User: The target is a peptide carrier protein from Streptomyces: MSVPASVPASVPSAGPAAAQHTEHSVESLSGWLADRIALYLKRSPAEIVPSVPLAEYGLDSVAALSLCGDIEEDFDLVLEPTVAWDYPTVDALAGHLVEELRALARDAR
The starting binder is a nanobody: QLQLVESGGGLVQAGGSMRLSCAASRNLGRVRMGWHRQAPGKQRELVAKIIYDITNYADSVKGRFTISRDNTKNTVYLQMNSLKVEDTAVYYCAANFRRSGETYWGQGTQVTVSS

Computed backbone of the complex, before any changes:
Amino acid sequence: MSVPASVPASVPSAGPAAAQHTEHSVESLSGWLADRIALYLKRSPAEIVPSVPLAEYGLDSVAALSLCGDIEEDFDLVLEPTVAWDYPTVDALAGHLVEELRALARDAR
Amino acid sequence: QLQLVESGGGLVQAGGSMRLSCAASRNLGRVRMGWHRQAPGKQRELVAKIIYDITNYADSVKGRFTISRDNTKNTVYLQMNSLKVEDTAVYYCAANFRRSGETYWGQGTQVTVSS
């Protein structure tokens, strides 16, 4: 939840669109992850606390590998298949993905 | 099969502005997109790159050029302001696919800046 008084016109409670496609910054990556994980768990994205290990929600290894594949496809990244275990919260995983994207942006190729 | 089509090039006076467009034949999502240019007698060089919402620019164009993306139109733009004669080149759109290693290029659009 953004702080309204000091934050540009993002989010606070206009709510994301039904399609959940509000990706104008790297901060929205956490939202994308929460939405995707909630789909695998058949829960509301609001139930996903970004600091809680995903295994505590019952995300099994098949879903974790599927999440890795979804990230790779949607962001055109190459990730270690262990990434959801190495970075086992939404916060940790989002942070790692941000660094991957920043590294690609700095690549002269 | 991906196709990239550049448009918006032409003749412009030094100090002027021009916007290039690169239309893709399908949704590219968050794939790495960029603009390159090749001036007469020079090698092709990267001008600007966009990945997700993160941008990077060649030093020679920082502050003058802006790359942007509209995924609803499958289009990447290059806004060029304060144009100089040395910006004269053929400008190419590129899409770089890291997972496949493939790069797709448009056919290019000529930008000519007259003094």
Where do they meet?

Expert: The site spans target helices around Ser25, Phe75 and Leu104, plus loops around Asp76 and Asp107. The binder's CDR1 lies by target Asp74 and Phe75, CDR2 covers Ser25 and the stretch from Leu101 to Ala105, and CDR3 meets the Asp76 loop. Numbering is sequential along each chain, with no antibody scheme. All structures and changes in binding are computed predictions, unconfirmed by experiment.

User: What does the first trial, Asp53→Thr, do?

Expert: Predicted affinity falls, so the starting design stays. In CDR2, Asp53 rests against target Ser25 and hydrogen-bonds to the Val26 backbone. Threonine may lose that bond, but the variant has no reliable pose to show it.

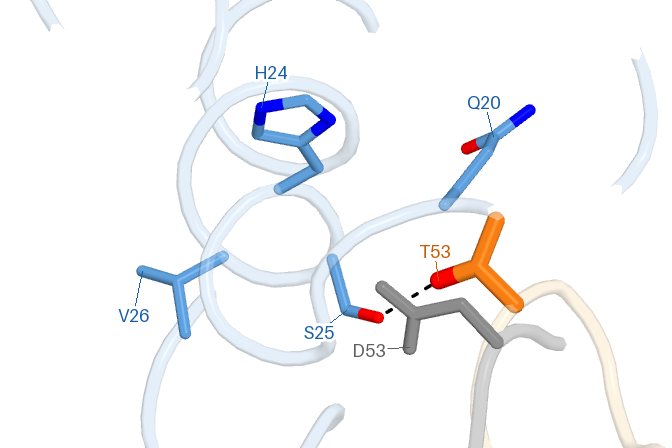
Asp53→Thr, with the old side chain gray, the new one orange, and target Gln20, His24, Ser25 and Val26 blue. Only one of the repeated predictions is pictured each time, with dashes for its possible hydrogen bonds; the discussion ignores those that don't recur across predictions.

User: And Arg30→Tyr with Ile51→Leu?

Expert: The calculation disfavors the pair. Arg30 in CDR1 forms salt bridges with target Glu23 and Asp74, while Ile51 in CDR2 lies against target Leu104 and Ala105. Tyrosine cannot supply that charge, but the new contacts are uncertain and either swap could be responsible.

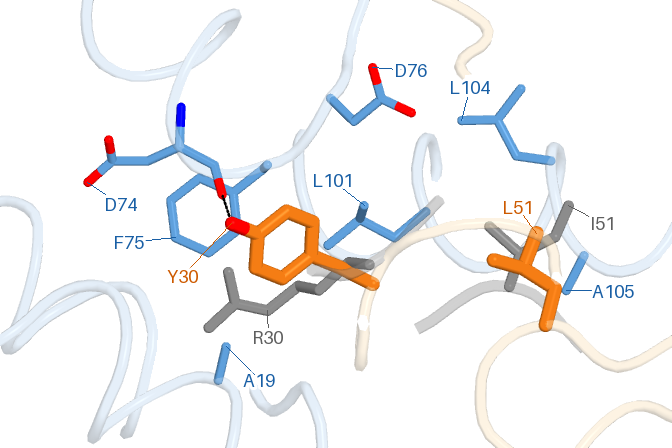
Arg30→Tyr and Ile51→Leu, with target Asp74, Phe75, Leu104 and Ala105.

User: What about Arg98→Leu?

Expert: Predicted affinity rises, making this the best design so far. This CDR3 position keeps its backbone hydrogen bond to target Asp76 and its contact with Leu104, and now also reaches Leu77. A nonpolar side chain plausibly suits those leucines better than a charged one. The binder also shifts, bringing its Asp53 against target His21 and its Asn56 against target Ala105.

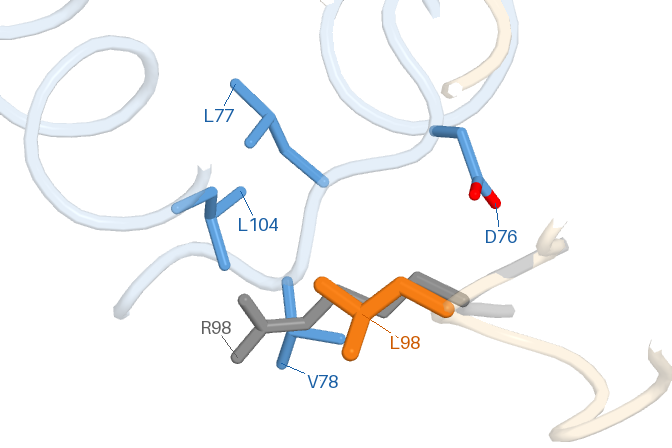
Arg98→Leu near target Asp76, Leu77 and Leu104, with the old binder laid onto the new pose.

User: With Leu98 carried forward, how do Tyr52→Asn and Asp53→Phe fare?

Expert: Predicted binding is greatly reduced. Tyr52 in CDR2 contacts target Phe75 and Leu101 and hydrogen-bonds to Ser28, while binder Asp53 bonds to target His21 and Ser25. Losing the ring at 52 may leave that nonpolar patch uncovered, though the variant cannot be placed confidently and the swaps are not separated.

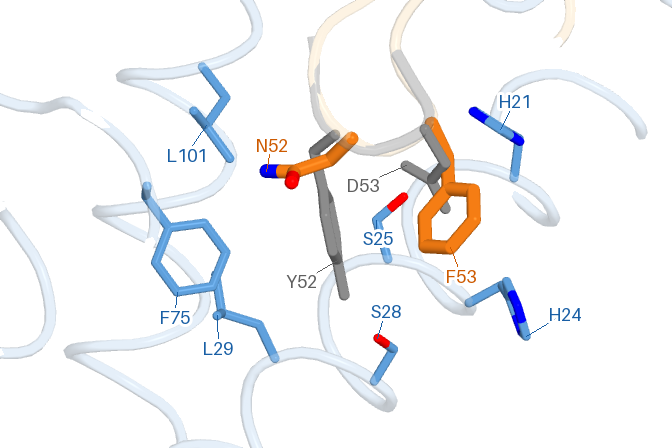
Tyr52→Asn and Asp53→Phe on the earlier pose, with target His21, Ser25, Phe75 and Leu101.

User: What happens with Tyr57→Phe and Phe97→Ile?

Expert: Predicted affinity falls sharply. Tyr57 in CDR2 has no steady target contact, and Phe97 in CDR3 only grazes target Asp76. These contacts do not explain the loss, and the variant's pose is unresolved.

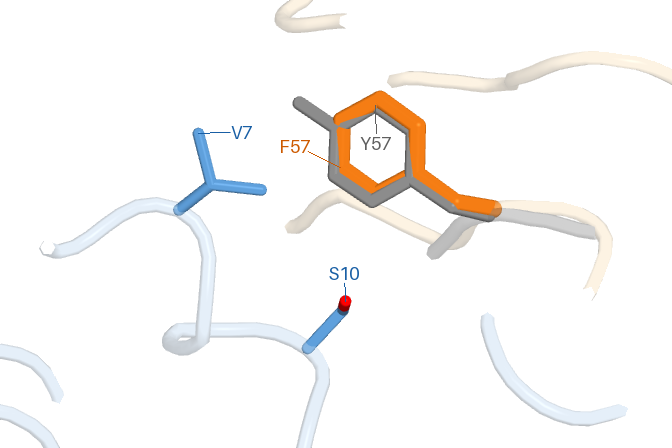
Tyr57→Phe on the earlier pose, with target Val7 and Ser10.

User: And Thr55→Leu with Phe97→Asn?

Expert: This pair is strongly disfavored by the calculation, with no dependable pose. Thr55 in CDR2 makes no lasting target contact, so again the interface offers little explanation. This trial and the previous one both remove binder Phe97, which casts suspicion on that change without isolating it.

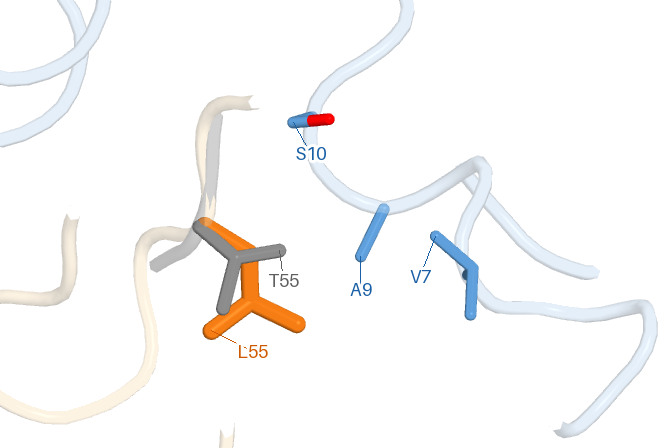
Thr55→Leu on the earlier pose, with target Val7, Ala9 and Ser10.

User: What does Arg99→Tyr do?

Expert: It is predicted to impair binding severely. Arg99 in CDR3 lies along target Glu72, Asp76 and Leu77, and its backbone bonds to Asp76. A flexible, positive side chain probably suits this acidic patch better than a rigid ring, although tyrosine's contacts cannot be assigned.

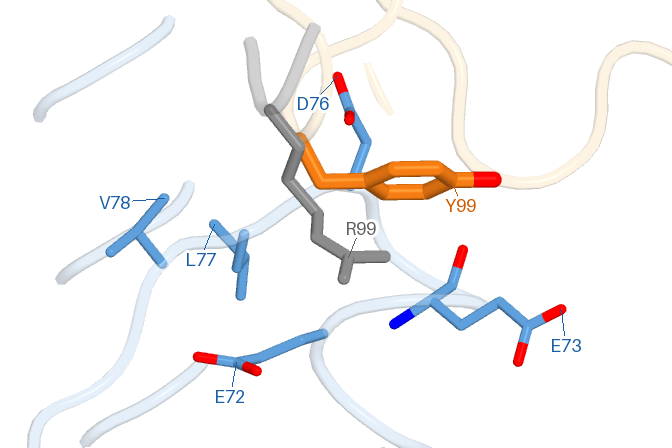
Arg99→Tyr on the earlier pose, with target Glu72, Asp76 and Leu77.

User: How about Arg30→Ile with Arg99→Ser?

Expert: Predicted affinity is much lower, and no trustworthy pose emerges. Isoleucine cannot keep binder Arg30's salt bridge to target Asp74, and serine lacks binder Arg99's reach along target Glu72 and Leu77. Removing positive charge opposite an acidic surface is a plausible cause, but each swap's share is unknown.

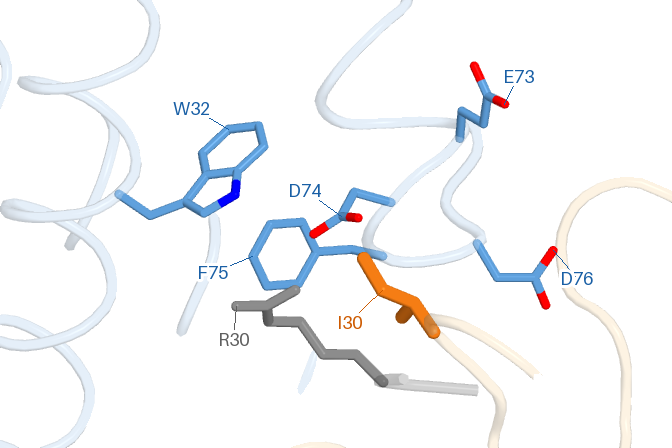
Arg30→Ile on the earlier pose, with target Trp32, Asp74 and Phe75.

User: And Ile54→Ser with Arg99→Tyr?

Expert: Predicted binding is greatly reduced, and the placement is uncertain. Ile54 in CDR2 sits against target Leu101 and Arg102, where serine would offer less nonpolar surface. However, Arg99→Tyr alone already gives a large loss, so this says little about position 54.

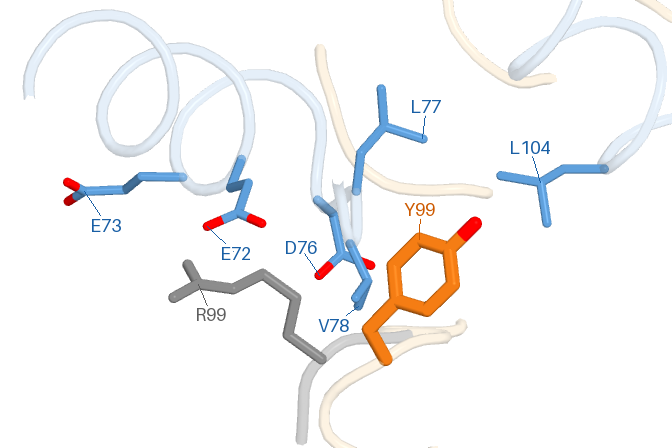
Arg99→Tyr on the earlier pose, with target Glu72, Asp76, Leu77 and Leu104.

User: What comes of Asn56→Asp?

Expert: Predicted affinity falls. Asn56 in CDR2 hydrogen-bonds to the backbone of target Ala105, whereas aspartate only brushes Ala105 and Arg106. The likely reason is that an amide can donate a hydrogen bond to a backbone carbonyl and a carboxylate cannot. The pose also shifts: binder Lys49 trades the backbone of target Arg109 for that of Ala105, and binder Asp53 leaves target His21.

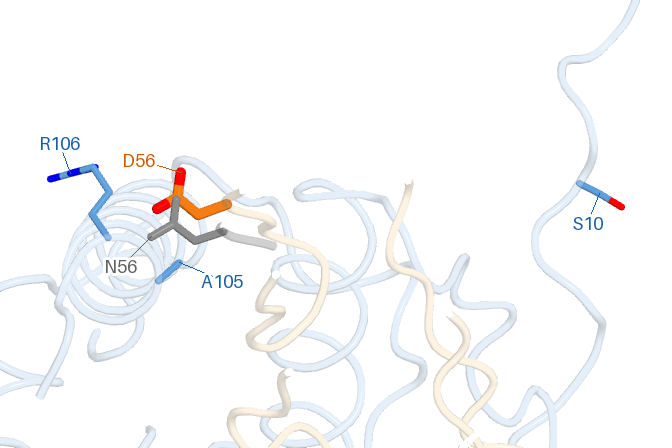
Asn56→Asp, with target Ser10, Ala105 and Arg106.

User: What about Lys49→Phe with Arg99→Ser?

Expert: The calculation strongly disfavors them. Lys49 in CDR2 hydrogen-bonds to the target backbone at Leu104, Asp107 and Arg109, which a phenyl ring cannot do. Serine also shortens the side chain facing target Glu72 and Asp76. Either could matter, and the new contacts are unclear.

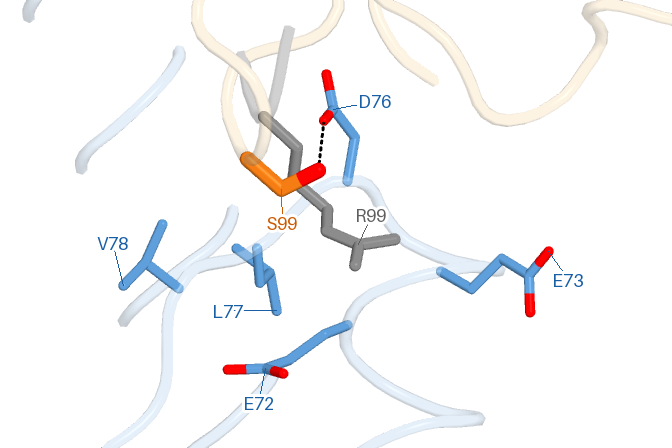
Arg99→Ser, with target Glu72, Asp76 and Leu77.

User: How does Asp53→Ile fare?

Expert: Predicted binding is improved, and Ile53 joins Leu98 in the best design so far. The hydrogen bonds to target His21 and Ser25 go, but isoleucine still leans on Ser25. Binder Tyr52 leaves target Ser25 and gains a bond to the Ser28 backbone, binder Ile54 reaches target Val98, and binder Arg32 bonds to the backbone of target Leu104. Since threonine is disfavored in the starting design, the gain may reflect a larger nonpolar side chain more than the loss of charge.

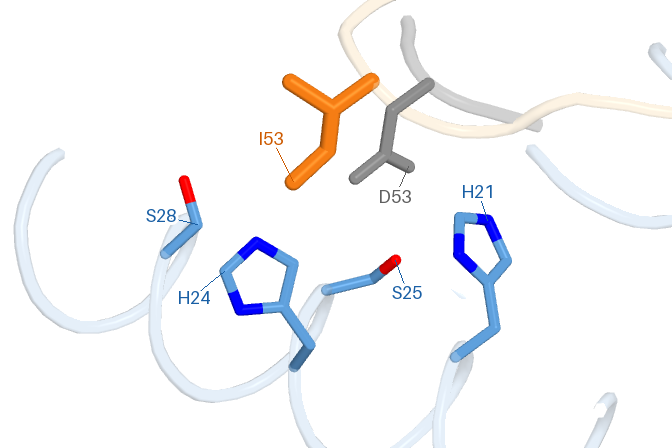
Asp53→Ile, with target His21, His24, Ser25 and Ser28.

User: On that design, what does Lys49→Phe do alone?

Expert: Predicted affinity falls steeply. The ring touches target Ala105 and Ala108, but lysine's bonds to the Asp107 and Arg109 backbones disappear, as does binder Arg32's bond to target Leu104. A new salt bridge from binder Arg99 to target Asp76 does not compensate. This end of the target helix appears to need a hydrogen-bond donor.

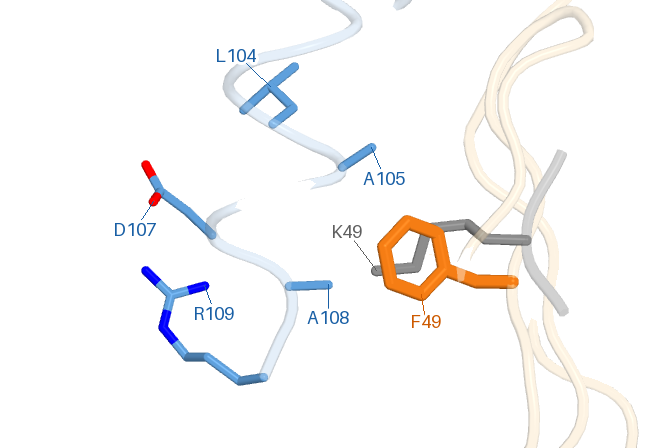
Lys49→Phe, with target Ala105, Asp107, Ala108 and Arg109.

User: And Asn96→Tyr?

Expert: Predicted affinity is lower. Asn96 in CDR3 only skims target Asp76, and tyrosine adds just a glancing contact with Arg109, while binder Leu46 loses touch with target Ala108. These small changes do not clearly explain the result.

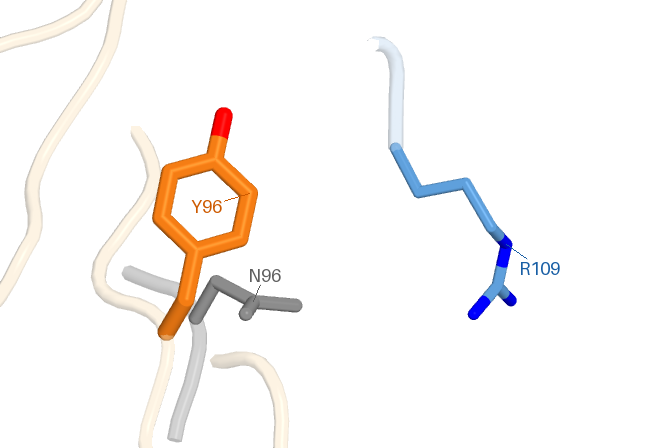
Asn96→Tyr, with target Arg109.

User: What happens with Arg30→Lys and Tyr52→Phe?

Expert: The pair is favored by the calculation, and both enter the best design so far. Lys30 keeps contact with target Asp74 and Phe75 and adds Trp32. Phe52 gives up hydrogen bonding to target Ser28 but stays nestled against Ser28, Leu29, Phe75 and Leu101, suggesting that the ring matters more than the hydroxyl. Binder Arg32 loses its bond to target Leu104. Neither swap can be credited alone.

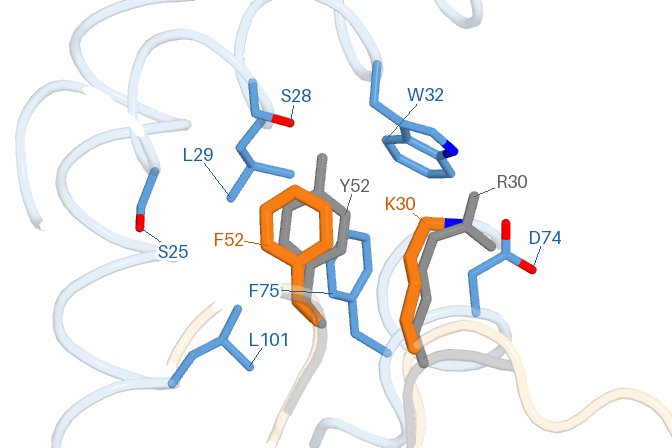
Arg30→Lys and Tyr52→Phe, with target Ser28, Trp32, Asp74, Phe75 and Leu101.

User: What about Phe97→Leu?

Expert: It is predicted to impair binding greatly, and the variant has no reliable pose. Binder Phe97 contacts only target Asp76, which hardly explains so large a loss. Every variant replacing it fares much worse, so the ring may support the shape of CDR3.

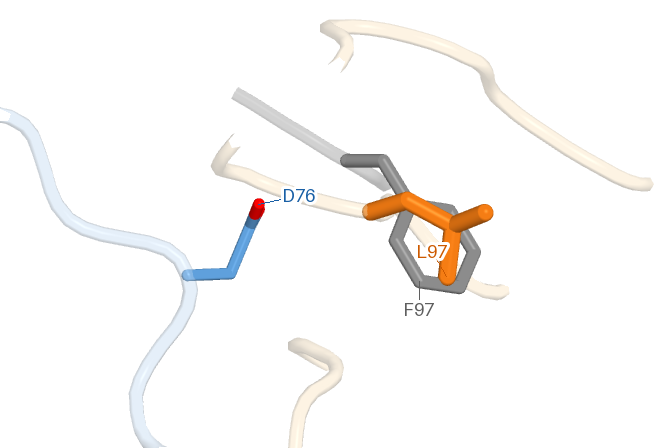
Phe97→Leu on the earlier pose, with target Asp76.

User: And Lys30→Tyr with Val31→Met?

Expert: Predicted affinity is higher, and both swaps are kept. Tyr30 loses lysine's contact with target Trp32 but stays against Phe75. Val31 only grazes target Asp74 and Asp76, whereas both new CDR1 residues form backbone-to-backbone hydrogen bonds with Asp74. Binder Arg32 gains a salt bridge to target Asp107, while binder Leu46, Asn56 and Phe97 lose contacts with target Ala108, Arg106 and Asp76, respectively. The pair may seat the loop better. Tyr30 is disfavored alongside Leu51 in the starting design, so its value may depend on its neighbors.

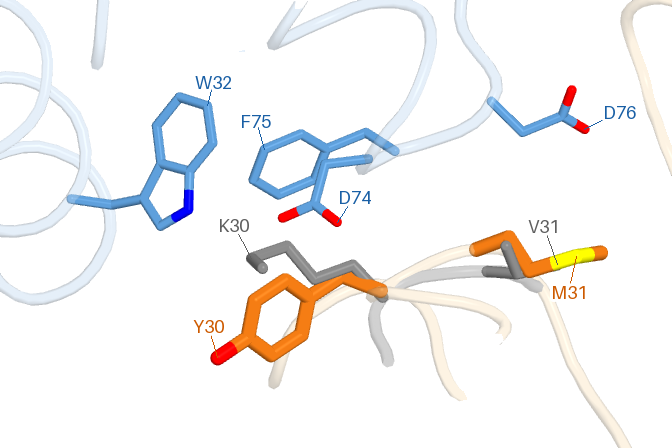
Lys30→Tyr and Val31→Met, with target Trp32, Asp74, Phe75 and Asp76.

User: Which design is best overall?

Expert: The one carrying Arg30→Tyr, Val31→Met, Tyr52→Phe, Asp53→Ile and Arg98→Leu. Its predicted affinity is far higher than the starting design's, and its interface is modelled with confidence. Its sequence is: QLQLVESGGGLVQAGGSMRLSCAASRNLGYMRMGWHRQAPGKQRELVAKIIFIITNYADSVKGRFTISRDNTKNTVYLQMNSLKVEDTAVYYCAANFLRSGETYWGQGTQVTVSS

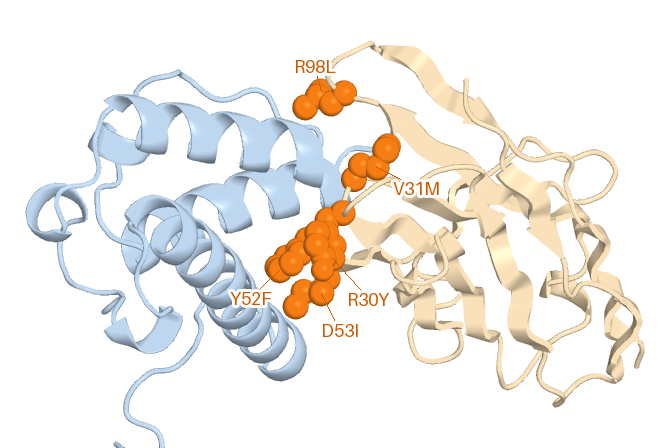
The whole final complex, with the target pale blue, the binder pale orange, and side chains that differ from the start as orange spheres.

User: What does this target want from a binder?

Expert: The predictions favor a nonpolar center with polar anchors around it. In CDR2, an aromatic ring at 52 covers target Leu29, Phe75 and Leu101, while isoleucines at 51, 53 and 54 line the helices around target Ser25 and Leu101. In CDR3, leucine at 98 bridges target Leu77 and Leu104.

At the edges, they favor hydrogen-bond donors, binder Lys49 and Asn56, facing the target backbone from Leu104 to Arg109, and a long, positive Arg99 beside target Glu72 and Asp76. Binder Tyr30 and Met31 are favored as a pair, with their backbones bonded to target Asp74.

On the binder, the predictions argue against phenylalanine at 49, threonine at 53, aspartate at 56 and tyrosine at 96 or 99. They also favor keeping Phe97, however little of the target it touches.